Variants of a minibinder against a glyoxalase

The target is a glyoxalase from Pseudomonadota.

Target sequence: MQCKLLLYPVDSISAALPFFEQGLGLTMKFRDGERYCALDAGPLTIALVAGEERLHTQPAPAFAVAPGEDIRAALDRLLAQGAQLAEPLSEGPHEWRAVVTTPEGFPIVVSAKRDVNVK

Starting binder sequence: SREERVRRLGKRLEEAIREEAKEYGYELVKAEAEPAGDLARLTVFVRDLESGRILEYMVDFPEELLKTDEQIREFVEFVLLEIYYWKEFVENQ

Predicted complex (target, then binder):
């Protein structure tokens, strides 16, 4: 797996954004309304998540499995190492996603991309 | 002026994005370019035809990269793929 970004849950993207843009000097890269806003933090992306995209109350790293790797097998390995499911594996239209907690009780988001859209 | 050249490049990019966006499931709302230090900055707004939501994307690029029609086509493909990958990531976060 590779860490893709840090998810930062907020109540409102519009309300939170000034702290990150004006306070931390970060620049927006991609925004989907009040659901998601990716900020360029150098080698790290910080993604503000709100509404239905907010699956946890603490910041969480987002990990992606390697292309072609089975996300169920990856989750089984995490569970074998003491993780617990916080949000069960769900199939979205384009990607699989789950949330686990570490043995210390902190969230991690795990995802696997589906095939690239060929349209 | 440089500012005018960047704006004209932005219009070429907007037209090219509009032509290709539907292949990715988008309708172009607008795209604009402006100077950003030594680079140019492209901001793109598309309507995602699947959800109806507006997606915003921003990227800085060197003007020298985009002199030929081929270079513009390759950059437009890059931009549309980037929007697609971000949308995919958001839909599953």

All structures and binding outcomes here are computed predictions, not measurements.

The first trial takes the starting binder as its template and puts lysine in place of Arg53 and arginine in place of Glu88. Arg53 forms a salt bridge with target Asp32 and rests against Arg35, while Glu88 hydrogen-bonds to target His94. With these replacements, predicted binding appears diminished. No reliable pose emerges to show which is responsible.

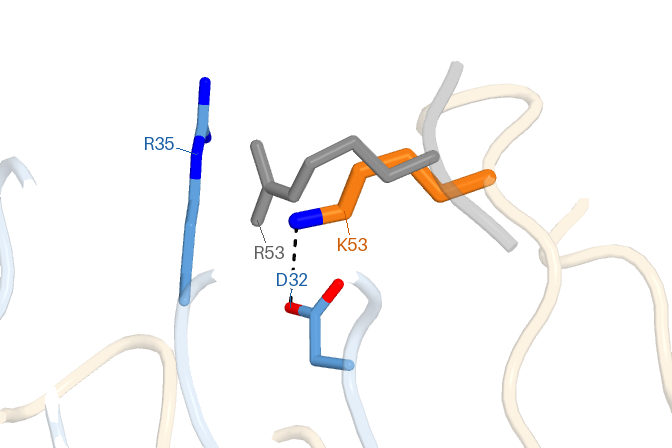
Lysine (orange) in place of Arg53 (gray), with target Asp32 and Arg35 (blue). Dashes in these pictures mark polar contacts in a single prediction; the description keeps to bonds found in a majority of the models.

Arginine goes in place of Glu56, a strand residue that touches target Met28 and shares a backbone hydrogen bond with target Arg31. The predicted effect is a looser hold. Both contacts persist, so the cause may be added positive charge near Arg31.

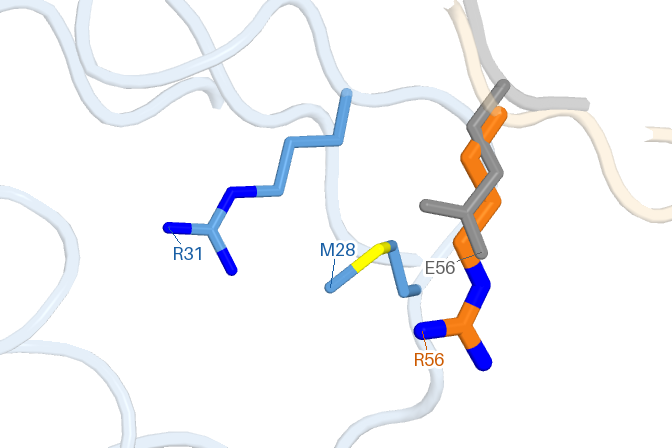
Arginine in place of Glu56, with target Met28 and Arg31.

Leucine goes in place of Glu88, the loop residue bonded to target His94. This variant is predicted to bind about as strongly as the template and is not kept. Leucine still touches His94, suggesting that the hydrogen bond contributes little.

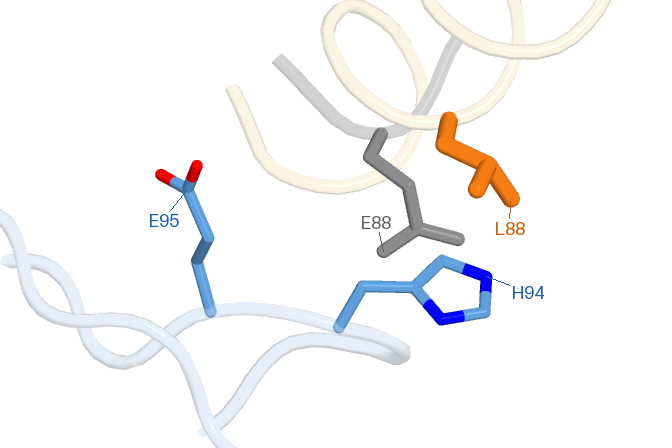
Leucine in place of Glu88, with target His94 and Glu95.

The next trial puts histidine in place of Glu56, beside target Met28 and Arg31, and asparagine in place of Lys87, which grazes target Phe30. In their presence, predicted binding appears greatly diminished. The pose is uncertain, leaving the loss unexplained.

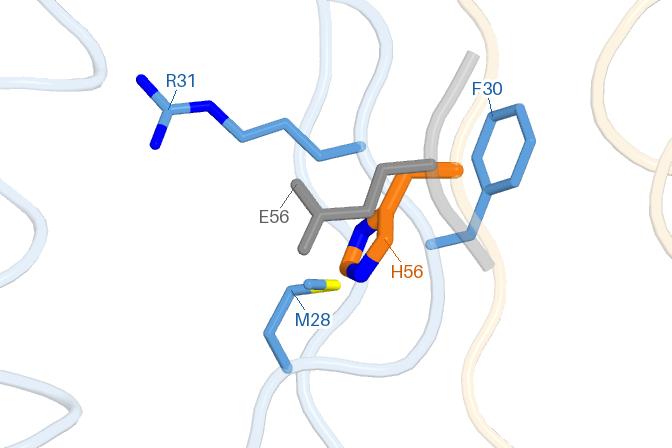
Histidine in place of Glu56, overlaid on the template's pose, with target Met28, Phe30 and Arg31.

Leucine in place of Glu23, a helix residue with no stable target contact, comes with glycine in place of Lys87, near target Phe30. The modelled hold is far looser. Without a dependable pose, neither replacement can be singled out.

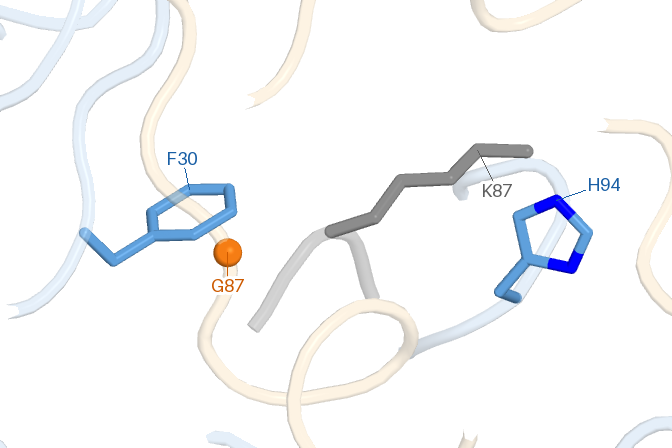
Glycine in place of Lys87, overlaid on the template's pose, with target Phe30 and His94.

Leucine goes in place of Tyr84, a helix residue that brushes target His94. This variant is predicted to bind more strongly and becomes the template. Leucine makes no lasting contact itself, but binder Trp86 now reaches target Lys29 and Thr45. The smaller side chain may let the adjoining loop settle closer.

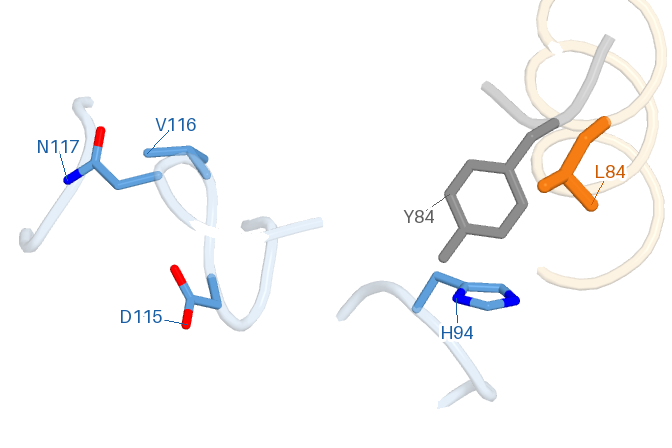
Leucine in place of Tyr84, with target His94, Asp115, Val116 and Asn117.

Methionine goes in place of Trp86, which lies against target Lys29, Phe30, Ala38 and Thr45, and glutamate in place of Gln93, now without a steady partner. With both, predicted binding appears greatly diminished. Methionine retains only Phe30, and glutamate skims target Pro93. Losing the broad ring's packing is the likelier cause.

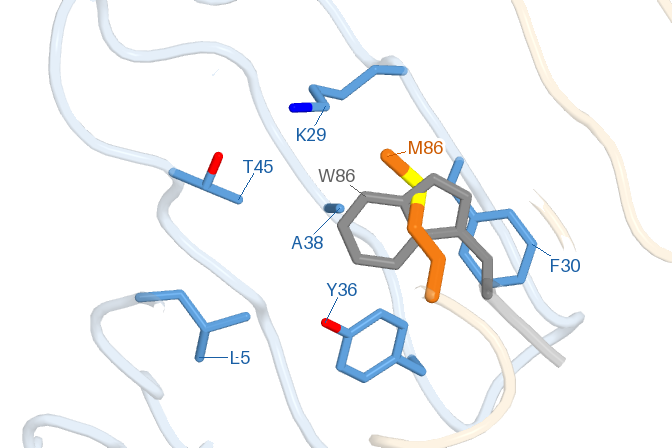
Methionine in place of Trp86, with target Lys29, Phe30, Ala38 and Thr45.

Tyrosine goes in place of Arg41, which grazes target Thr27, and methionine in place of Leu55, which touches target Phe30 and Asp32. The computed hold is looser. Tyrosine finds no stable partner, methionine loses Asp32, and binder Trp86 leaves target Lys29. Leucine's shape may suit this strand better.

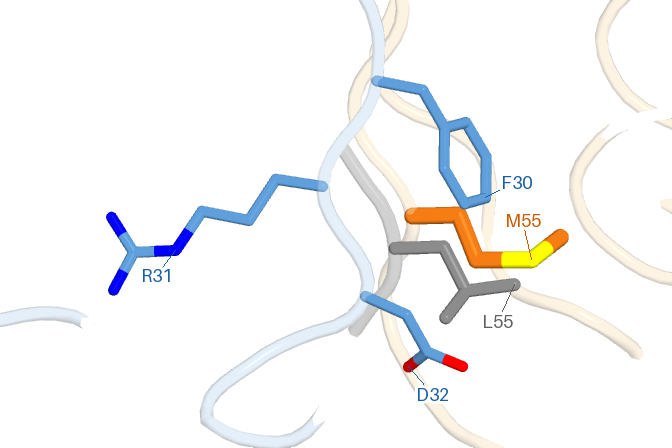
Methionine in place of Leu55, with target Phe30, Arg31 and Asp32.

Proline goes in place of Trp86, which covers the patch around target Phe30, and glycine in place of Lys87, at its edge. This variant is predicted to bind more strongly and becomes the template. The pose shifts: proline meets target Phe30, Tyr36 and His94, and glycine lightly touches target Lys4, Leu5 and Tyr36. Binder Tyr24 and Leu84 reach target Val118 and Val116, and binder Glu50 pairs with target Arg114, although binder Arg53 and Val90 lose some packing. A rigid proline beside a flexible glycine may reshape the loop, which could explain why the same glycine fares differently alongside tryptophan.

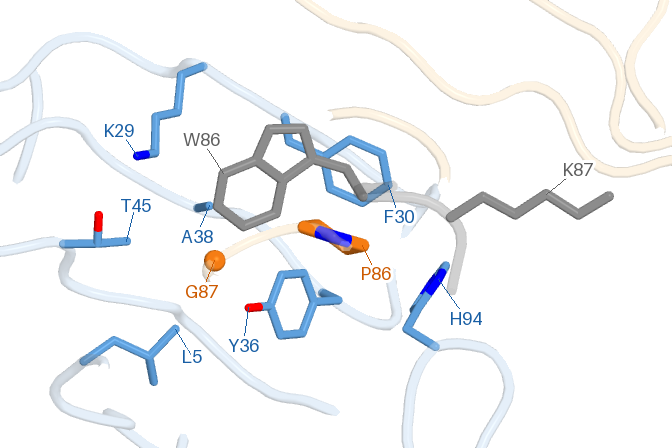
Proline and glycine in place of Trp86 and Lys87, with target Leu5, Phe30, Tyr36 and His94.

Glutamate goes in place of Tyr85, which leans on target Lys113, and glutamine in place of Val90, now without a stable contact. In their presence, predicted binding appears diminished. Glutamate adds a salt bridge to Lys113, while glutamine stays unengaged. An exposed charge pair may be a poor substitute for the aromatic ring.

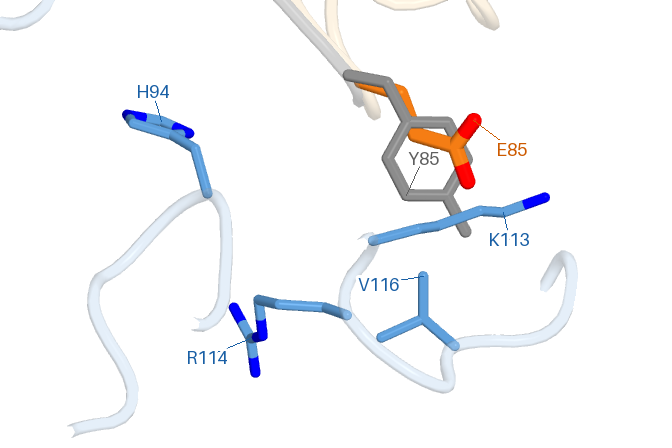
Glutamate in place of Tyr85, with target Lys113, Arg114 and Val116.

Phenylalanine goes in place of the unengaged Glu23, and valine in place of Glu56, beside target Met28 and Arg31. The predicted hold is neither tighter nor looser, and the template stays. Phenylalanine brushes target Asn117, Val118 and Lys119. Valine loses Met28 but keeps the backbone bond to Arg31, perhaps because its branched shape suits a strand.

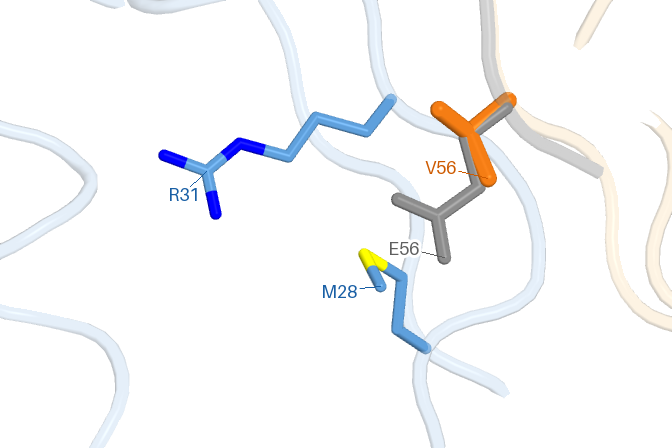
Valine in place of Glu56, with target Met28 and Arg31.

Isoleucine goes in place of Leu55, which now touches target Phe30, Asp32 and His94, and methionine in place of Glu88, which pairs with target Lys4, touches Lys113 and sits near the like-charged Glu95. This variant is predicted to bind less strongly than the template. Methionine reaches target Leu5 and Ser111, and neighboring binder residues gain contacts, but isoleucine loses His94. A poorer fit at binder position 55 may outweigh those gains.

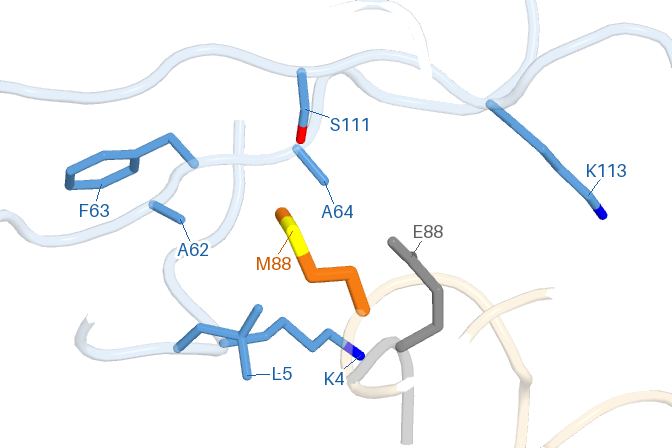
Methionine in place of Glu88, with target Lys4, Leu5, Ser111 and Lys113.

Aspartate goes in place of Tyr85, against target Lys113. In its presence, predicted binding appears diminished. Aspartate forms a salt bridge with target Lys4 but gives up Lys113, and binder Tyr24 loses target Val118. This single replacement suggests that the ring's packing matters more here than a charge pair.

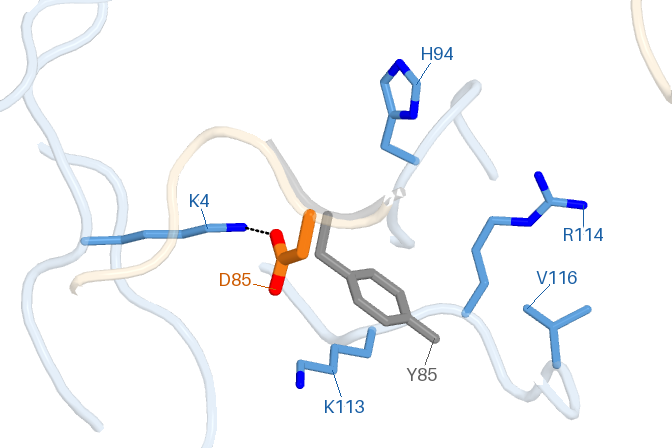
Aspartate in place of Tyr85, with target Lys4, Lys113 and Val116.

Tryptophan goes in place of Glu56, which contacts target Met28 and Arg31. The modelled hold is far looser. No trustworthy pose results, though the bulky ring could plausibly obstruct pairing between the binder and target strands.

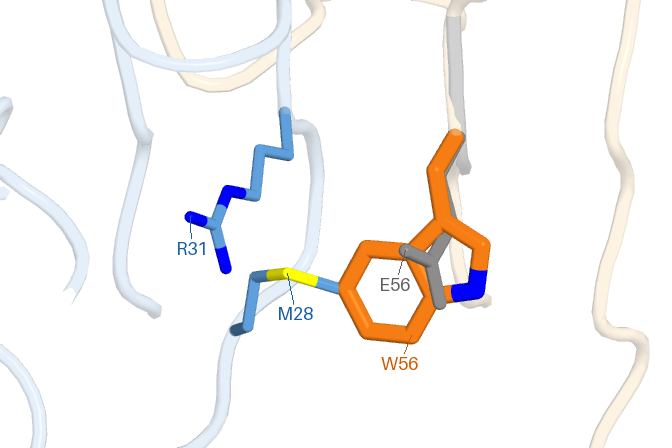
Tryptophan in place of Glu56, overlaid on the template's pose, with target Met28 and Arg31.

Tryptophan in place of Arg53 comes with tyrosine in place of Glu88. The old residues form salt bridges with target Asp32 and Lys4, respectively. This variant is predicted to bind far less strongly than the template. Its placement is uncertain, but added bulk or loss of the charge facing Asp32 could contribute.

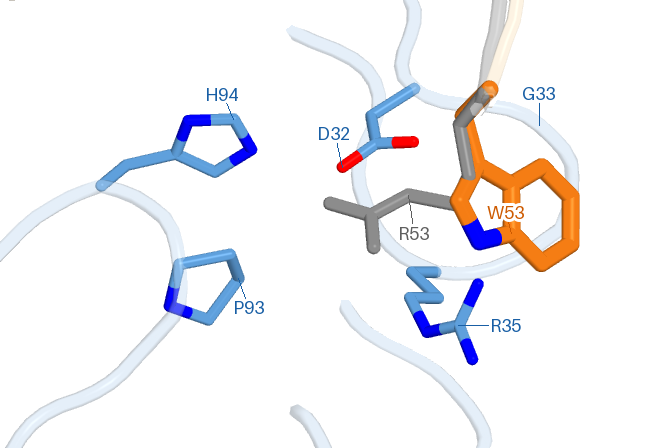
Tryptophan in place of Arg53, overlaid on the template's pose, with target Asp32 and Arg35.

Arginine in place of Glu56, still beside target Met28 and Arg31, is tried on the current template. In its presence, predicted binding appears greatly diminished. This time there is no reliable pose. A long, positive side chain near Arg31 remains a plausible cause.

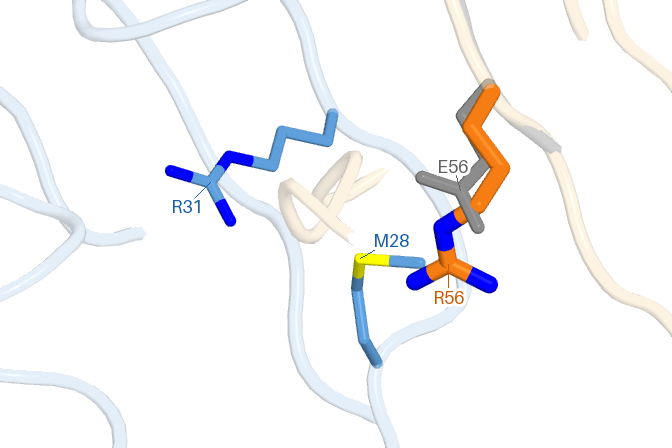
Arginine in place of Glu56, overlaid on the template's pose, with target Met28 and Arg31.

Tyrosine goes in place of Met58, which touches target Met28 and shares a backbone hydrogen bond with Lys29, and glycine in place of Glu88, which sits among target Lys4, Glu95 and Lys113. The predicted hold is tighter, and both replacements are kept. Tyrosine preserves the old contacts and adds packing against Lys29. Glycine has no steady partner, but binder Gly87 now hydrogen-bonds through its backbone to target Lys4, and binder Glu56 and Tyr85 gain packing against target Arg31 and Val116. The broader ring, a freer loop or relief of repulsion from Glu95 may each help; the trial does not separate them.

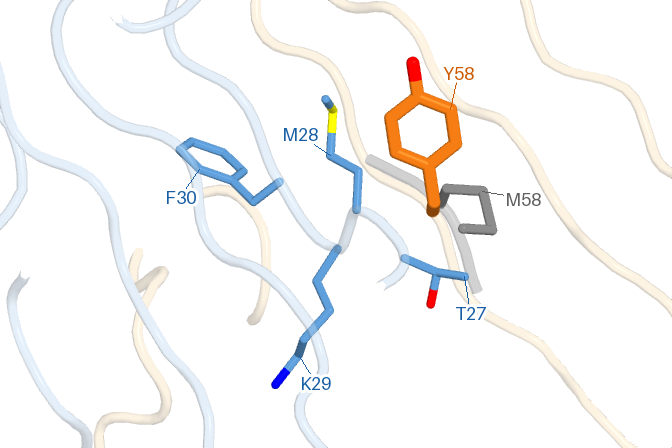
Tyrosine in place of Met58, with target Thr27, Met28, Lys29 and Phe30.

This last variant ranks best overall and is predicted to bind far better than the start. Its replacements are Tyr58, Leu84, Pro86, Gly87 and Gly88.

Final binder sequence: SREERVRRLGKRLEEAIREEAKEYGYELVKAEAEPAGDLARLTVFVRDLESGRILEYYVDFPEELLKTDEQIREFVEFVLLEILYPGGFVENQ

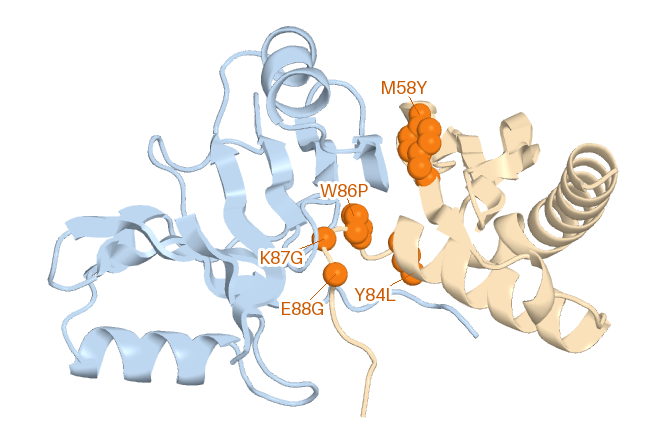
The final complex, with the target pale blue, the binder pale orange and side chains that differ from the start as orange spheres.

The predictions favor a binder strand whose backbone pairs with target Arg31 and Lys29 through positions 56 and 58. Along it, they favor arginine at 53 facing target Asp32, leucine at 55 against target Phe30, and tyrosine at 58 over target Met28 and Lys29, though all three preferences rest on paired replacements. Position 56 suits glutamate and seems to tolerate valine; arginine, tryptophan and possibly histidine are best avoided there.

Around the binder's loop, they favor leucine at 84 and tyrosine at 85 against the target stretch from Lys113 to Val116, followed by a compact proline and two glycines, with the proline on target Phe30 and His94. Acidic residues at 85 are disfavored even when they form salt bridges. In the final model, binder Phe89 nestles among target Lys4, Ala64, Glu95 and Ser111 to Lys113, binder Tyr24 covers target Val118, and binder Glu20 and Glu23 pair with target Lys119. These aromatic and acidic side chains look worth retaining, although no trial isolates their contributions.